Interviewer: The target is a DUF3263 domain-containing protein from Brevibacterium, and the binder is a 92-residue minibinder.

Target sequence: MDDLGRRILKLEHQYPKYGGPKDHQIRERFGVSATTYFQILNTLIDDPEAAWEDPSLVNRLRRLREATI

Starting design: SPSKSREERLAEALRILDTLSKEDLLEIIRNLKKGPFSAHERQVERIARKADRSSAEELKEALRDLARAVAKSSAIALLFLAGAFVDAAARR

How does the starting design sit?

Designer: Mainly along its fifth helix. There the binder's Ile76 rests against the target's Leu4, Leu79 against Ile40 and Thr43, and Phe80 among Leu4, Ile8, Phe30, Val32 and Ile40. Further along, binder Asp87 hydrogen-bonds to target Ser33 and Thr36. Outside this helix, the binder's Lys34 forms a salt bridge with target Glu28, Pro36 meets target Leu4 and Phe30, and Ser74 hydrogen-bonds to target Asp2. All the structures and binding effects we discuss are computed, and none has been tested experimentally.

Interviewer: The first trial makes the binder replacements S38N/D87T. What happens?

Designer: The pair is predicted to weaken binding. Binder Ser38 is a loop residue with no stable target contact, whereas Asp87 holds target Ser33 and Thr36, so losing its carboxylate is a plausible cause. The variant cannot be placed reliably on the target, though, and the replacements cannot be judged separately. The start remains the running best.

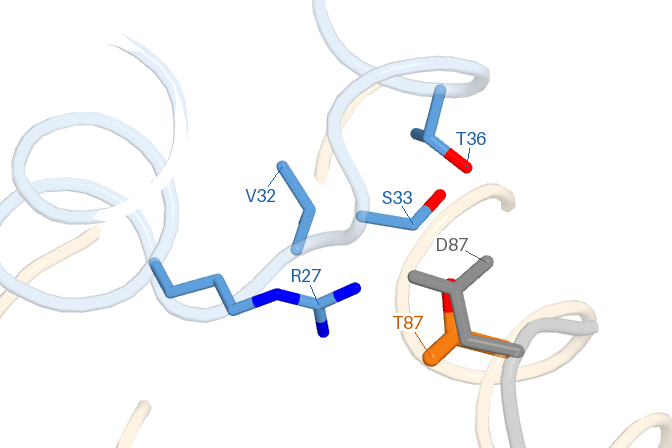
Binder replacement D87T near target Arg27, Val32, Ser33 and Thr36, with the old side chain gray, the new one orange and target residues blue. Each close-up shows one of several predicted models, with close polar atoms joined by dashes; the description keeps to bonds found in a majority of the models.

Interviewer: What about F80M/V86R, both in the fifth helix?

Designer: Together they are predicted to strengthen binding, and both are carried forward. Binder Met80 keeps the ring's contacts with target Leu4, Phe30 and Ile40, and Arg86 grazes target Gln39 where valine had no lasting contact. The binder's Asn31 also reaches target Gly31, and its Ile76 reaches target Ile40. Flexible methionine may let the helix settle better than a rigid ring does, but either replacement could be responsible.

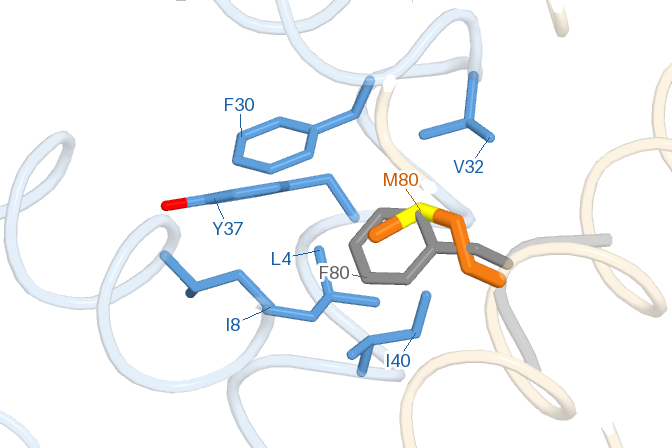
Binder replacement F80M among target Leu4, Ile8, Phe30, Val32, Tyr37 and Ile40.

Interviewer: And A77G, in the same helix?

Designer: This is predicted to strengthen binding, so it joins the running best. Alanine and glycine both only brush target Leu4, while binder Lys34 gains a hydrogen bond to the backbone of target Arg27. Glycine usually costs helix stability. Removing the methyl group might allow a closer approach, but the local contacts do not explain the gain.

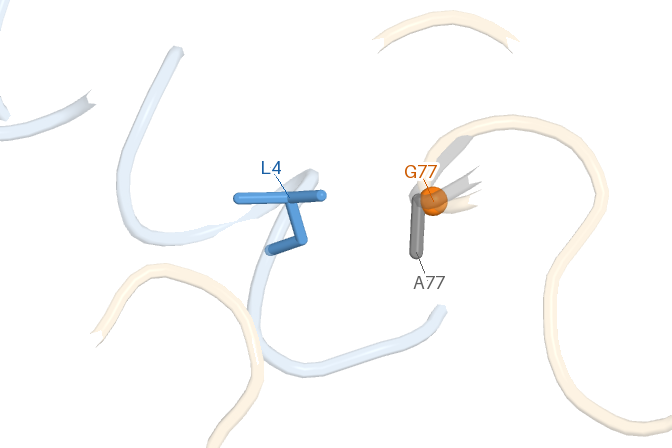
Binder replacement A77G beside target Leu4.

Interviewer: How does F37H/A84E fare?

Designer: It is predicted to weaken binding and is dropped. In the binder's loop, His37 loses phenylalanine's faint touch on target Arg7, and neighboring Gly35 loses its backbone hydrogen bond to that arginine. Binder Asn31 and Lys34 also let go of target Gly31 and Arg27. Glu84 does meet target Val32 more fully than alanine, and binder Arg86 bonds to target Gln39, but a charge against a hydrophobic side chain may be costly. Either site could account for the result.

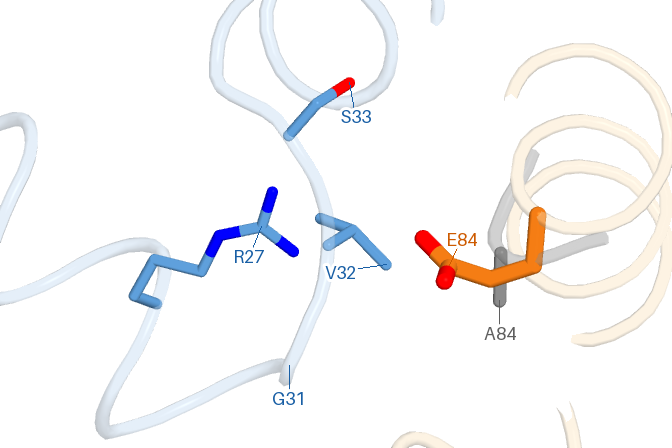
Binder replacement A84E near target Arg27, Gly31, Val32 and Ser33.

Interviewer: What comes of I76K/M80F?

Designer: That combination is predicted to weaken binding greatly. Binder Ile76 lies against target Leu4, Ile40 and Leu44. Lysine keeps the latter two and forms a salt bridge with target Asp2, but binder Ser74 loses its own bond to Asp2. Neither Lys76 nor the restored Phe80 covers target Leu4, which suggests that a new salt bridge is poor compensation for disturbed hydrophobic packing.

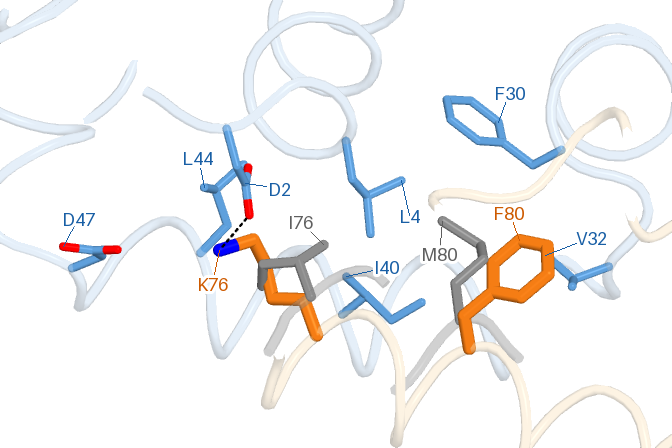
Binder replacements I76K/M80F with target Asp2, Leu4, Phe30, Val32, Ile40 and Leu44.

Interviewer: What does D87A do on its own?

Designer: It is predicted to weaken binding sharply. Binder Asp87 hydrogen-bonds to the backbone and side chain of target Ser33 and to Thr36, while alanine makes no lasting contact. A carboxylate is well suited to accepting bonds from hydroxyls and backbone amides, and this single replacement points to that network being important.

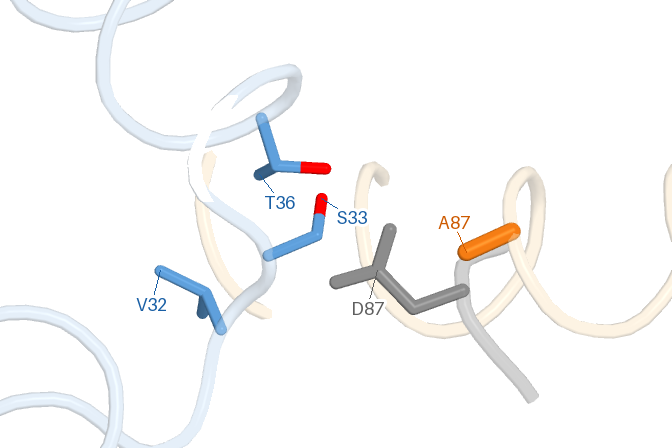
Binder replacement D87A beside target Val32, Ser33 and Thr36.

Interviewer: And D87S, with a hydroxyl there?

Designer: Serine, too, is predicted to weaken binding by a wide margin. It only skims target Ser33 and makes none of aspartate's hydrogen bonds. Being polar is apparently insufficient, probably because serine has less reach and no charge.

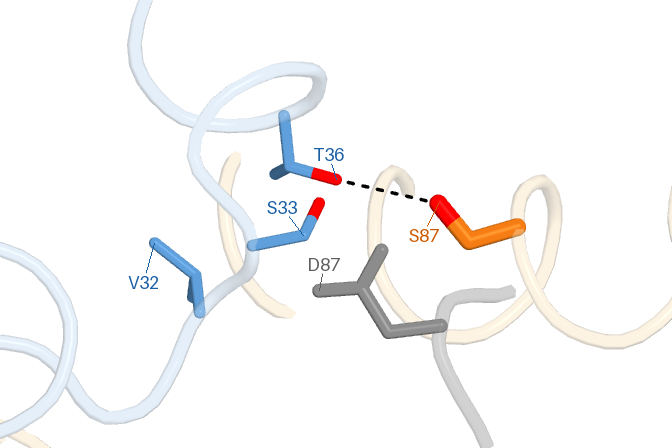
Binder replacement D87S beside target Val32, Ser33 and Thr36.

Interviewer: What happens with A84I?

Designer: Isoleucine is predicted to strengthen binding, and it enters the running best. Binder Ala84 hardly reaches target Val32, whereas isoleucine sits firmly against it. With no other contact changing, the likely reason is that more hydrophobic surface is buried.

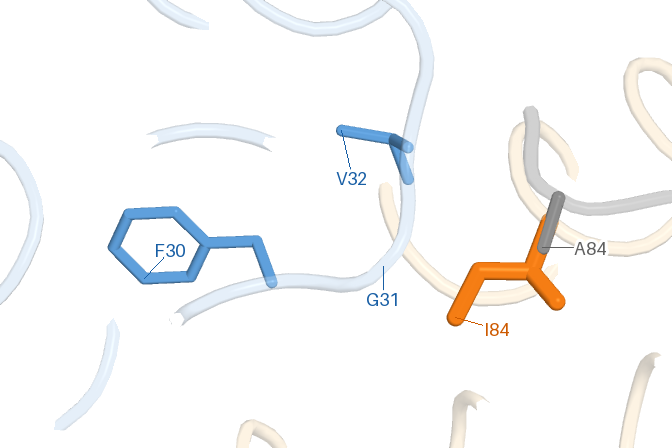
Binder replacement A84I beside target Phe30, Gly31 and Val32.

Interviewer: How about I76P?

Designer: Proline is predicted to weaken binding severely. It retains target Leu4 but gives up isoleucine's contacts with Ile40 and Leu44. Binder Lys34 and Gly35 also lose their hydrogen bonds to the target. Proline's compact ring covers less surface and constrains the backbone, which may shift how the fifth helix sits.

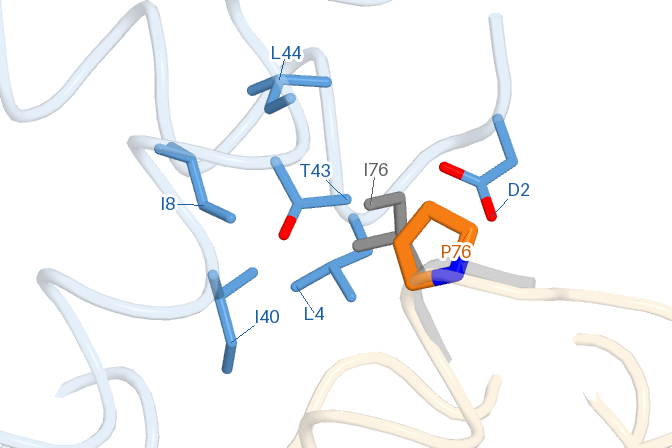
Binder replacement I76P near target Asp2, Leu4, Ile8, Ile40, Thr43 and Leu44.

Interviewer: And N31E/L79N?

Designer: These are predicted to weaken binding substantially. In the binder's second helix, Glu31 touches target Gly31 just as asparagine does. In the fifth, Asn79 keeps target Ile40 but loses Thr43, while binder Ile76 leaves target Ile40 and Leu44, and Asp87 loses its bond to target Thr36. A polar amide in the hydrophobic face looks the likelier cause, although the trial does not isolate it.

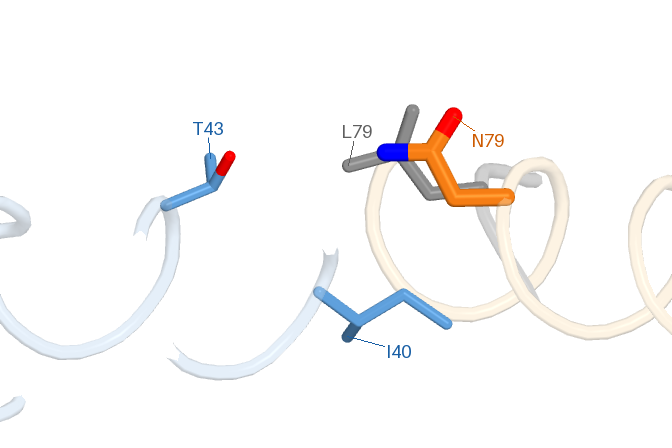
Binder replacement L79N beside target Ile40 and Thr43.

Interviewer: What is the outcome for G83A/D87P?

Designer: The pair is predicted to weaken binding greatly. In the running best, binder Gly83 lies just within reach of target Val32 and Thr36, a helical turn from Asp87. The variant has no trustworthy bound arrangement, so its contacts are unknown. On chemical grounds, proline removes the carboxylate and may distort the helix, while alanine could crowd the target.

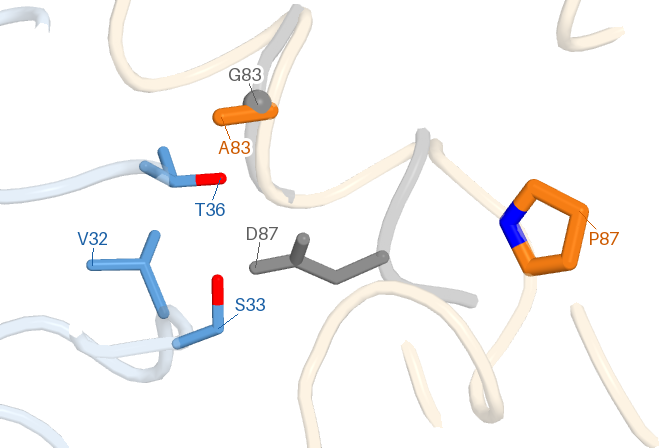
Binder replacements G83A/D87P, with the variant laid onto the earlier design's pose, near target Val32, Ser33 and Thr36.

Interviewer: What does I84F do?

Designer: It is predicted to weaken binding markedly. The ring touches target Phe30 and Gly31 in addition to Val32, but binder Asn31 loses target Gly31, and Lys34 loses target Arg27 and Glu28. A bulky, rigid group here may push the binder's second helix away, so more contact at one position can come at the expense of the whole interface.

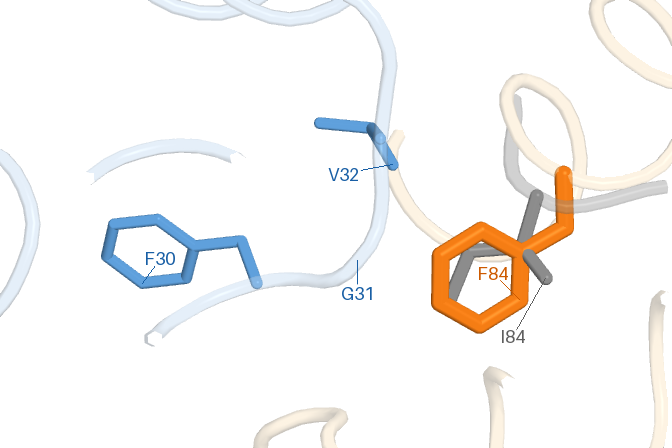
Binder replacement I84F beside target Phe30, Gly31 and Val32.

Interviewer: How does E41R/I76P compare with the running best?

Designer: This variant is predicted to weaken binding a great deal. Binder position 41, in the third helix, has no persistent target contact with either side chain. Pro76 meets target Asp2 and Leu4 but again abandons Ile40 and Leu44. Since I76P alone also carries a large penalty, proline is probably sufficient to explain this one.

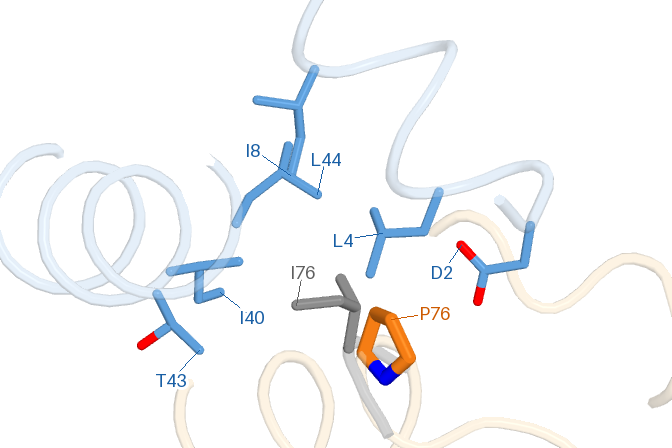
Binder replacement I76P with target Asp2, Leu4, Ile8, Ile40, Thr43 and Leu44.

Interviewer: And N31D/I76V?

Designer: They are predicted to weaken binding considerably. Binder Asp31 loses asparagine's contact with target Gly31. Val76, only one carbon smaller than isoleucine, touches target Asp2 and Leu4 but misses Ile40 and Leu44, and binder Met80 slips off Leu4. Position 76 seems to need reach as well as hydrophobicity, though N31D may share the cost.

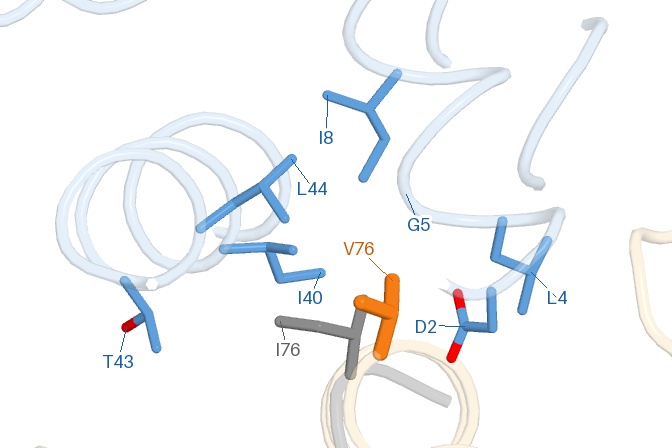
Binder replacement I76V near target Asp2, Leu4, Ile8, Ile40, Thr43 and Leu44.

Interviewer: What about G35N/D87N?

Designer: That pairing is predicted to weaken binding. In the binder's loop, Asn35 leans on target Arg29 and gives up glycine's backbone bond to target Arg7. Asn87 bonds to target Arg27 and the Gly31 backbone instead of Ser33 and Thr36. The neutral amide appears to prefer different partners from the carboxylate, but contacts shift across the interface and both replacements may contribute.

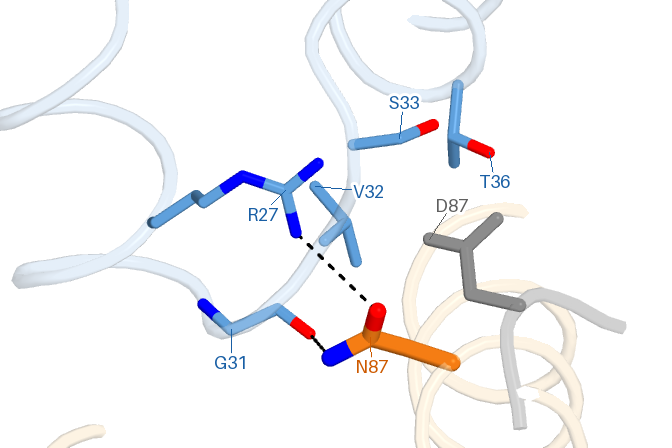
Binder replacement D87N near target Arg27, Gly31, Val32, Ser33 and Thr36.

Interviewer: What happens with G83T/D87T?

Designer: The threonines are predicted to weaken binding sharply. Binder Thr83 presses against target Gln39 and Ile40, where glycine lightly touches Val32 and Thr36. Thr87 merely grazes target Thr36 and Gln39, with aspartate's hydrogen bonds gone, and binder Ile76 loses target Ile40. Added bulk and a lost polar anchor may together displace the helix.

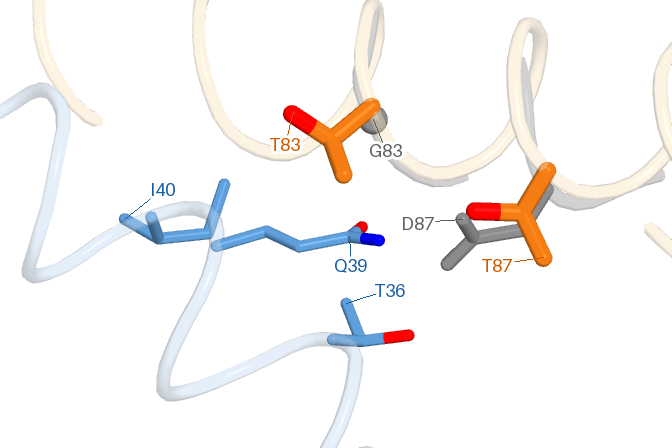
Binder replacements G83T/D87T, with the old binder laid onto the new pose, near target Thr36, Gln39 and Ile40.

Interviewer: And I84M/D87E?

Designer: These are predicted to strengthen binding, and both are kept. Binder Met84 holds target Val32 and adds Gly31. Glu87 preserves the hydrogen bonds to target Ser33 and Thr36, lies against Val32 and Ser33, and forms a salt bridge with Arg27, although binder Ile76 loses target Leu44. Glutamate's extra carbon plausibly brings the arginine within reach, but its contribution cannot be separated from methionine's.

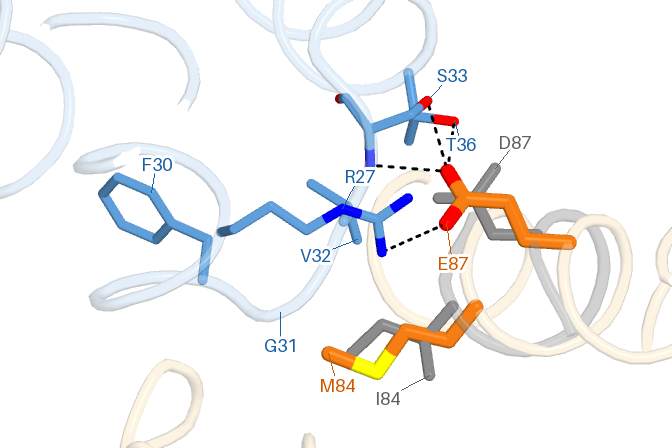
Binder replacements I84M/D87E with target Arg27, Phe30, Gly31, Val32, Ser33 and Thr36.

Interviewer: Which design ranks highest overall?

Designer: The one carrying A77G/F80M/A84M/V86R/D87E relative to the start. It is predicted to bind far more strongly, and its interface is modeled with confidence.

Final design: SPSKSREERLAEALRILDTLSKEDLLEIIRNLKKGPFSAHERQVERIARKADRSSAEELKEALRDLARAVAKSSAIGLLMLAGMFREAAARR

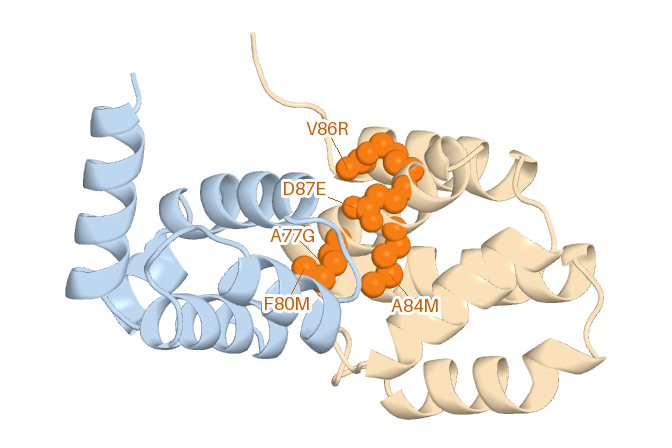
The whole final complex, with the target pale blue, the binder pale orange and side chains that differ from the start as orange spheres.

Interviewer: So what does this target want from a binder?

Designer: The predictions favor a helix with a hydrophobic face and an acidic anchor. Binder Ile76, Leu79 and Met80 cover the target patch formed by Leu4, Phe30, Val32, Ile40 and Thr43, with isoleucine or methionine at 84 against target Val32. Binder position 87 does best with a carboxylate for target Ser33 and Thr36, and glutamate there also reaches Arg27. Glycine is preferred to alanine at 77. The best design also keeps glycine at 35 and 83, though the evidence there comes only from paired replacements. At the rim, binder Asn31, Lys34, Gly35, Ser38 and Ser74 supply hydrogen bonds.

The predictions argue against a neutral residue at 87, proline at 76 and phenylalanine at 84. Less directly, they disfavor a shorter or charged side chain at 76, a polar one at 79 and an acid at 84. Added contacts tend to be favored when the hydrophobic face, the anchor and the rim all stay in place.